# A nanobody against an Aquimarina plasmid stabilization protein

Let's begin with a phenylalanine. It sits in a loop of our target, a plasmid stabilization protein from Aquimarina, and side chains from our starting nanobody gather around its ring.

Here is the target: MVLKTALQFAKDFKSIKDVSLRHKVKHVLESLKTAKSVNDVPHFKKINGNDKAYKMGIGFYYLVGIITSEQEITLMRLLHRDQVLQVIKNT

And here is the starting nanobody: EVQLLESGGGLVQPGGSLRLSCAASGRISSDDIMAWFRQAPGKERELVSEIASFGDTRYADSVKGRFTISRDNSKNTLYLQMNSLKPEDTAVYYCNAFVVEGLRGIFYWGQGTLVTVSS

The two are predicted to dock like this:
């Protein structure tokens, strides 16, 4: 798949100090690049209430992405569990 | 939509061991965060341990080195191995799951299982 990153995702990723977590995120990004579709990536799940949004748990964080075309995903956010709850409540 | 059923509580002497289990049913996955909380009489419910995706764990300082959280995703079961038990560990232990459903983060709770550590 074609992998793009939003500016906010890059800021989110840069703010993570945990080396092990950063390593796990990088491995997930590589899996997305080599996958034929989002459905081929383990644990990457559609978010109900949005037909293009997907999430994946990585440690205590969630990776949030948008399918922008059939073979293209844009990574939007990398959020702590508490931030995911805030985002859901504010929408 | 998620049900959590704890078991394995009981009476044990100081220095003893117990293993708690939590059977989860419904829409739960390996990327959901699971945890053990406890509530002693007259105290607020407190986090004991949690386990997240990729096996990342956290422990309360009071239980580090004595308690081990684990989960078996094939059985949808959460465990807490409690060693070197102290009277201060006496509490009702609750299983907890944090699940993102649609645009909501939802906490699910079990009924609790009593652990009594007494000589």
């Amino acid at each position: 798949m074609v992998l793009k990153t939003a500016l906010q995702f890059a800021k989110d990723f840069k703010s993570i100090k945990d080396v092990s977590l950063r390593h796990k995120v990088k491995h997930v990004l590589e899996s997305l690049k080599t996958a034929k579709s989002v459905n081929d990536v383990p644990h990457f799940k559609k978010i109900n209430g949005n037909d293009k949004a997907y999430k994946m748990g990585i440690g205590f964080y969630y990776l949030v992405g948008i399918i922008t075309s059939e073979q293209e995903i844009t990574l939007m956010r990398l959020l702590h569990r508490d931030q995911v709850l805030q985002v859901i409540k504010n929408t | 939509e998620v049900q959590l059923l704890e078991s394995g509580g009981g009476l044990v002497q100081p220095g003893g061991s117990l293993r708690l289990s939590c059977a989860a049913s419904g829409r739960i996955s390996s990327d959901d965060i699971m945890a053990w909380f406890r509530q002693a009489p007259g105290k607020e419910r407190e986090l004991v341990s949690e386990i997240a995706s990729f096996g990342d764990t956290r422990y309360a300082d009071s239980v580090k080195g004595r308690f081990t959280i684990s989960r078996d995703n094939s059985k949808n079961t959460l465990y807490l191995q409690m060693n070197s038990l102290k009277p201060e560990d006496t509490a009702v232990y609750y299983c907890n799951a944090f699940v993102v459903e649609g645009l909501r983060g939802i906490f699910y709770w079990g009924q609790g299982t009593l652990v009594t550590v007494s000589s």

That phenylalanine is the target's Phe60. We number sequentially along each chain, without an antibody numbering scheme, and call the nanobody's binding loops CDR1, CDR2 and CDR3. Structures and outcomes alike are computed, not measured, and reflect how a structure prediction model judges the interface. Every change is made to the nanobody, on the best design so far, and stays only if it improves the prediction.

## The Phe60 loop and its surroundings

We start with Ala52Gly in CDR2, which comes out behind in the prediction. The alanine rests against the target's Gly59 and Phe60. The glycine version cannot be placed with confidence, so we can only infer that losing the methyl group loosens this fit.

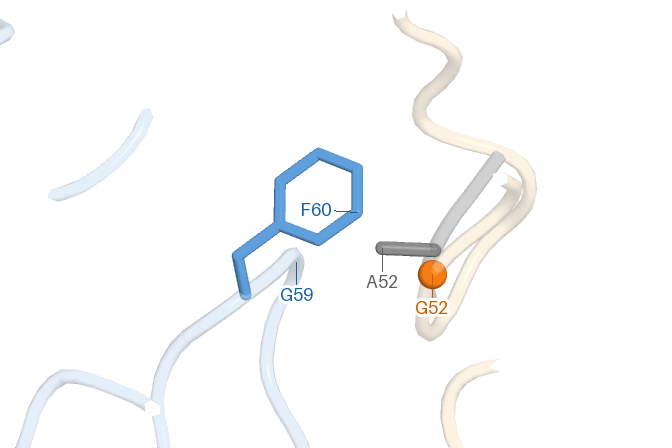
Ala52Gly beside target Gly59 and Phe60, with the old side chain in gray, the new in orange and target residues in blue. Only one of the repeated predictions is pictured each time, with dashes for its possible hydrogen bonds; the discussion ignores those that don't recur across predictions.

In CDR3, Arg104Lys is computed to be unfavorable. The arginine has no consistent partner on the target, and the lysine design yields no reliable complex. The contacts don't explain this one.

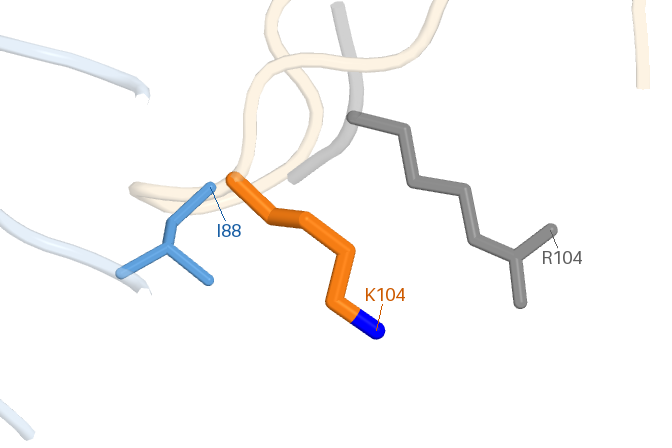
Arg104Lys, shown with target Ile88.

Nearby, Gly102His leaves the prediction about level. The glycine only grazes target Ile47 and Asn48, whereas histidine makes a backbone hydrogen bond with Asn48 and leans on target Gly49. Added contacts need not mean added predicted affinity, and we keep the glycine.

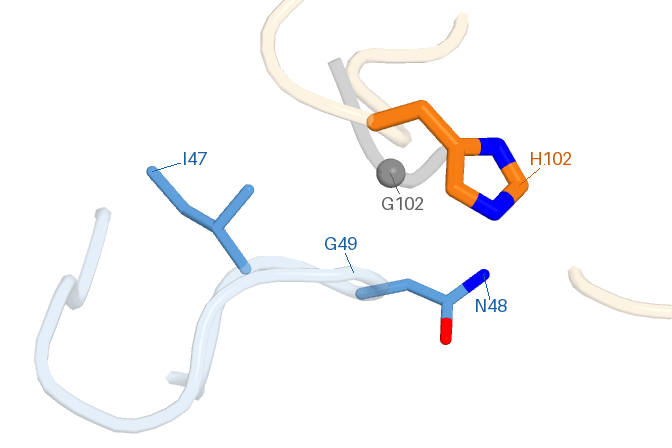
Gly102His beside target Ile47, Asn48 and Gly49.

With Asp31Val in CDR1, predicted affinity is lower. The aspartate forms a salt bridge with target Lys55 and hydrogen bonds to the backbone of target Gly57, while its own backbone bonds to target Tyr62. Valine's placement is uncertain, but its nonpolar side chain can supply neither charge nor hydrogen bonds, which is probably the cost.

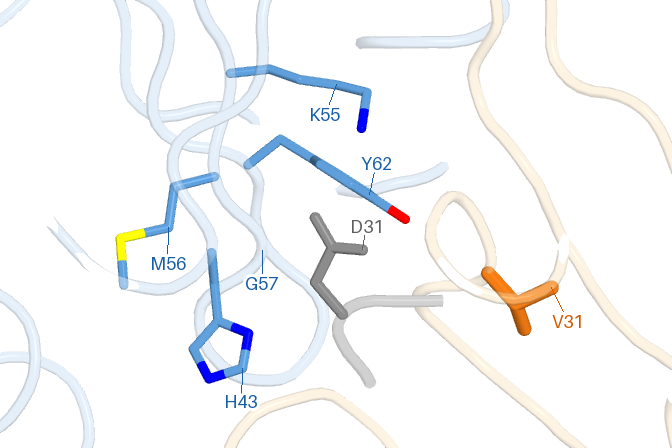
Asp31Val laid onto the earlier design's pose, with target Lys55, Gly57 and Tyr62.

Phe107Asp in CDR3 is roughly even by the score. The phenylalanine has no lasting contact, and the aspartate merely brushes target Gln86. Neither seems to contribute much, so the phenylalanine stays.

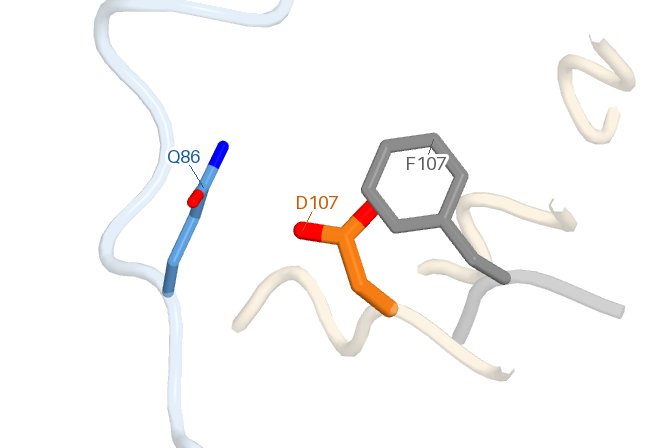
Phe107Asp, shown with target Gln86.

Back in CDR2, the Ser53Pro design is predicted to bind more weakly. Serine lies against target Gly57 and hydrogen bonds to its backbone. We have no dependable structure for the variant, but proline cannot donate a hydrogen bond and also restricts the loop's shape; either could matter.

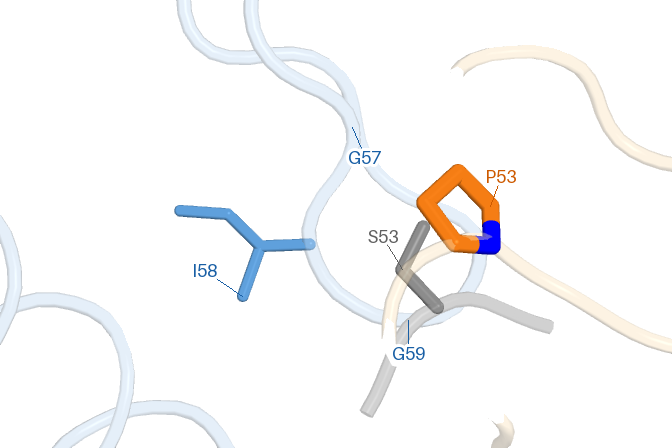
Ser53Pro beside target Gly57, Ile58 and Gly59.

Arg58Ser, in the same loop, is inferior by the score. The arginine lies along target Phe60, with its positive charge close to that of target Arg81. Serine would remove the repulsion, yet no convincing complex emerges. Presumably it is too short to cover the ring.

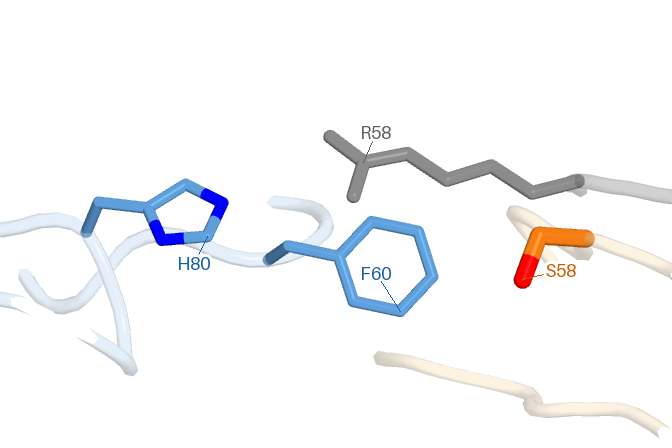
Arg58Ser with target Phe60 and His80.

Now take Ala52Tyr, which comes out far behind in the prediction. The model cannot settle on a placement, and the likely reason is crowding where alanine meets target Gly59 and Phe60. Together with the glycine result, this suggests a space about the size of a methyl group.

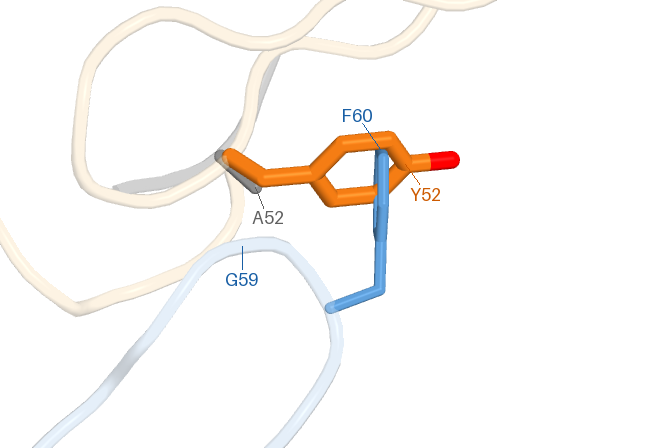
Ala52Tyr laid onto the earlier design's pose, with target Gly59 and Phe60.

Arg58Lys comes out ahead in the prediction, and we carry it forward. Lysine keeps the contact with target Phe60, and in this structure its charge is no longer close to target Arg81. That proximity returns in later structures, so reduced repulsion is only a tentative explanation. Unlike serine, lysine still offers the ring a long hydrocarbon stem.

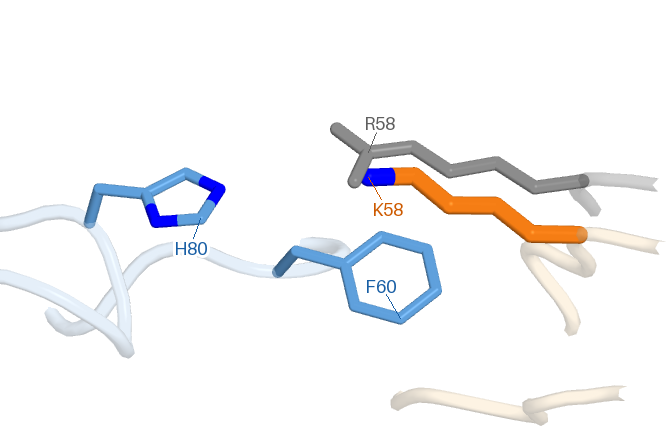
Arg58Lys with target Phe60 and His80.

## The surface around Tyr62 and Arg81

Glu50Val/Val100Trp, spanning CDR2 and CDR3, is computed to be strongly unfavorable. The nanobody's Glu50 touches target Phe60 and forms a salt bridge with target Arg81, while its Val100 sits against target Lys55, Tyr62 and Val84. With no trustworthy structure, we cannot separate the lost charge pair from the bulk of tryptophan.

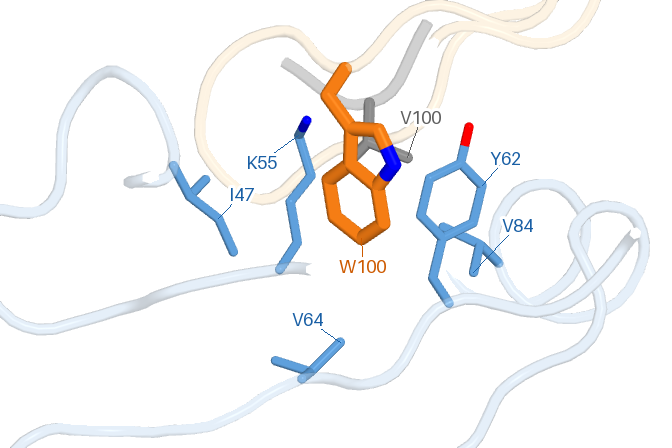
The Val100Trp change among target Lys55, Tyr62 and Val84.

With Gly105Ser in CDR3, predicted affinity is much lower. The glycine only skims target Val84, Leu85 and Val87, and the serine design finds no clear binding position. Such light contacts hardly explain the size of the loss. Perhaps the loop needs a backbone shape or a close approach that glycine allows.

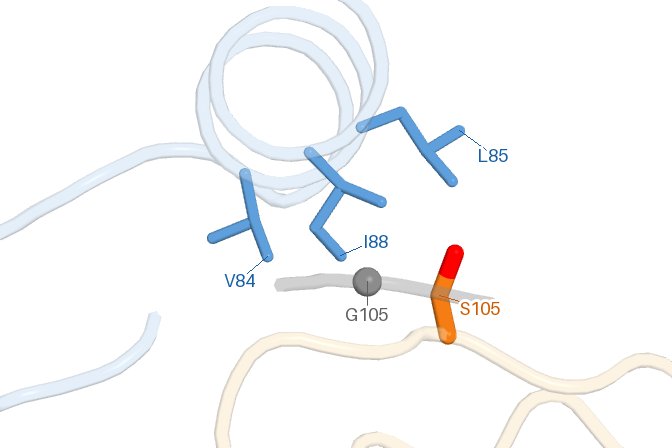
Gly105Ser with target Val84, Leu85 and Ile88.

Ser30Phe/Val100Tyr is superior by the score and becomes the best design so far. In CDR1, serine scarcely reaches target His43, whereas phenylalanine rests against it. In CDR3, tyrosine keeps valine's contacts with target Tyr62 and Val84, though here it loses target Lys55.

The neighbors shift too. The nanobody's Asp31 regains its salt bridge with target Lys55 and its hydrogen bond to Gly57, and also touches target Met56. Meanwhile, its Ser53 and Phe98 lose their packing against target Gly57 and Tyr62, respectively. The new rings plausibly fit their aromatic partners well, but neither change can take the credit alone.

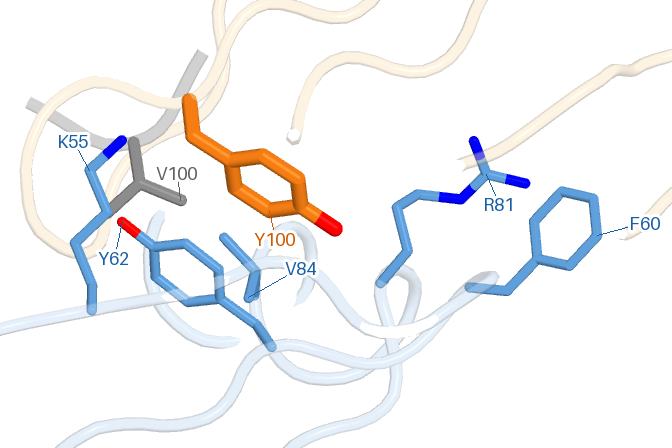
The Val100Tyr change among target Lys55, Tyr62 and Val84.

The Glu50Tyr/Asp56Trp design is predicted to bind far more weakly. Both CDR2 acids touch target Phe60, and each has a salt bridge: Glu50 with target Arg81, and Asp56 with target Lys24. The new arrangement is unresolved, but two large neutral rings would erase those charge pairs and might crowd the loop. We can't say which change matters more.

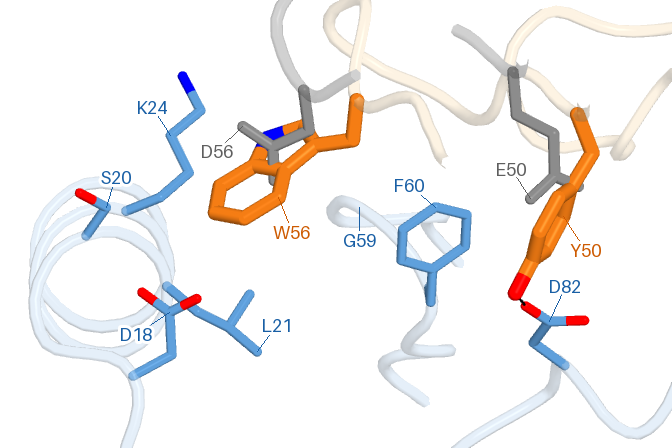
Glu50Tyr/Asp56Trp with target Lys24, Gly59, Phe60 and Asp82.

## CDR3 and the target's C-terminal strand

Phe107Tyr is computed to be favorable, and we keep it. Where phenylalanine has no stable contact, tyrosine lies against target Gln86 and Ile88, and its backbone hydrogen bonds to the backbones of target Val87 and Lys89. That is how neighboring strands pair in a sheet.

The added hydroxyl doesn't make those backbone bonds, so it presumably helps indirectly, by favoring this position of the loop. Around target Tyr62, the nanobody's Asp31 and Phe98 gain contacts while its Gly102 loses a hydrogen bond. Asp31 also lets go of target Met56.

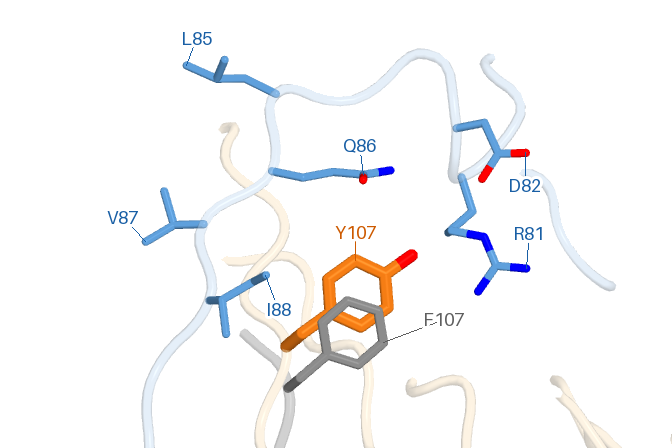
Phe107Tyr beside target Gln86, Val87 and Ile88.

On this new background, Gly105Ser comes out behind in the prediction. The glycine now makes backbone hydrogen bonds with target Leu85 and Val87, and serine retains only a faint contact with Leu85. The nanobody's Leu103, Tyr107 and Tyr108 also lose their packing against target Ile47, Ile88 and Lys89, respectively. Serine has cost us on both backgrounds, which suggests that even a small side chain here disturbs the path of CDR3.

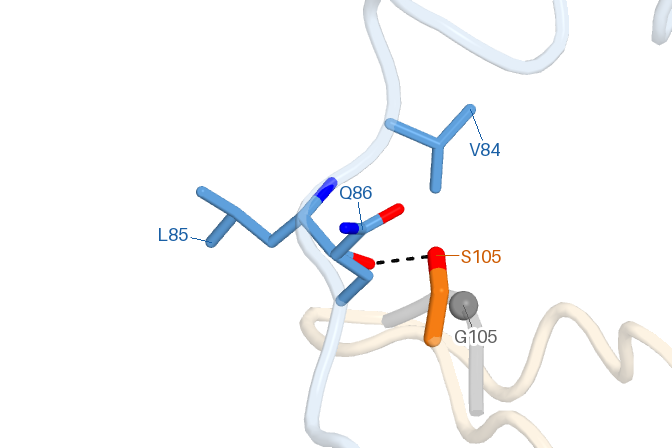
Gly105Ser with target Val84, Leu85 and Gln86.

## The flanks of Phe60 and the Lys24 helix

For Ile33Lys/Gly102Phe, predicted affinity is far lower. The isoleucine, in CDR1, nestles against target Phe60 and Arg81, while the glycine lightly touches target Ile47 and Asn48. The variant has no credible placement. A lysine beside Arg81 could be repelled, and position 102 tolerated histidine earlier, so I suspect the lysine, although this pair cannot establish that.

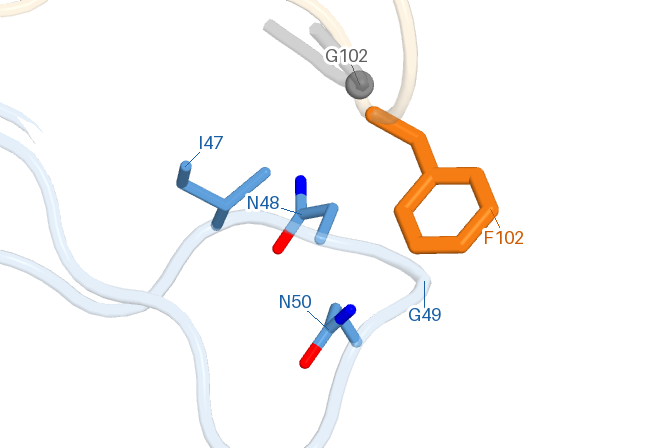
The Gly102Phe change laid onto the earlier design's pose, with target Ile47, Asn48, Gly49 and Asn50.

Asp32Ser/Lys58Val is inferior by the score. In CDR1, serine gives up the aspartate's marginal contact with target Tyr62. In CDR2, valine still touches target Phe60 and removes the positive charge near target Arg81.

Elsewhere, CDR3 gains contacts with target Tyr62, Val64 and Leu85, but the nanobody's Asp31 loses its hold on Tyr62, and its Ser53 loses a hydrogen bond to the backbone of target Ile58. Those losses may outweigh the gains, and either change could be responsible.

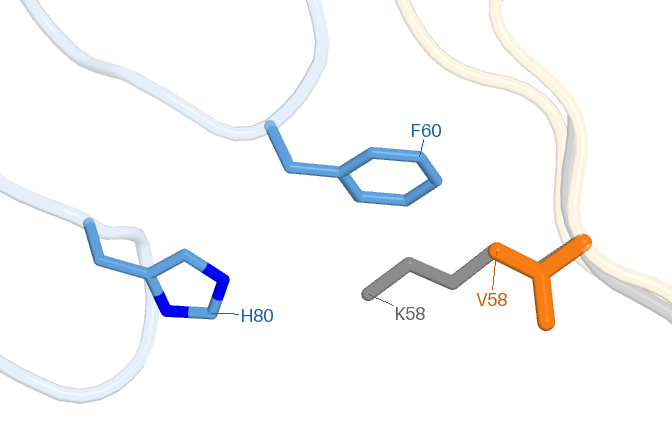
The Lys58Val change with target Phe60 and His80.

Asp31Glu/Phe54Val is computed to be strongly unfavorable. Glutamate keeps the salt bridge with target Lys55 and adds one with target Lys45, but gives up the aspartate's contacts with target Gly57 and Tyr62. In CDR2, phenylalanine fills a patch formed by target Lys24, Val28, Met56 and Ile58, where valine only just reaches Lys24. The nanobody's Ser53 also loses its bond to Ile58. The emptied hydrophobic patch is a plausible cause, though the changes are not separated, and the extra salt bridge does not rescue the pair.

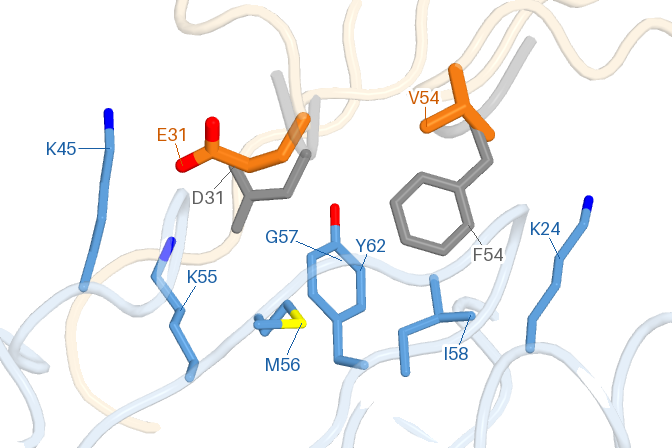
Asp31Glu/Phe54Val with target Lys24, Lys45, Lys55, Met56, Ile58 and Tyr62.

## The whole interface

The best design overall carries Ser30Phe/Arg58Lys/Val100Tyr/Phe107Tyr. It comes out far ahead of the starting nanobody in the prediction, with moderate confidence in the modelled interface.

Here is its sequence: EVQLLESGGGLVQPGGSLRLSCAASGRISFDDIMAWFRQAPGKERELVSEIASFGDTKYADSVKGRFTISRDNSKNTLYLQMNSLKPEDTAVYYCNAFVYEGLRGIYYWGQGTLVTVSS

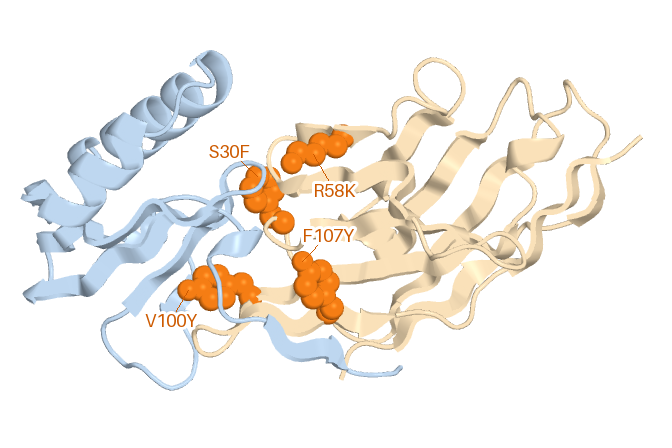
The final complex, with the target in pale blue, the nanobody in pale orange and the side chains that differ from the start as orange spheres.

So what does this target want? Around its Phe60 loop, the predictions favor a close-fitting collar from the nanobody: hydrophobic Ile33, small Ala52, hydrogen-bonding Ser53 and long Lys58. They favor acids at nanobody positions 31, 50 and 56, facing target Lys55, Arg81 and Lys24, and rings at positions 30, 54 and 100, facing target His43, the Val28 patch and Tyr62. Much of the evidence for the acids, the rings and Ile33 comes from paired changes, so hold it more loosely.

Along the target's C-terminal strand, the predictions favor backbone pairing with CDR3, with glycine at nanobody position 105 and tyrosine at 107. They argue against bulk or glycine at 52, proline at 53, a short side chain at 58, serine at 105, and trading the salt-bridging acids for hydrophobic residues.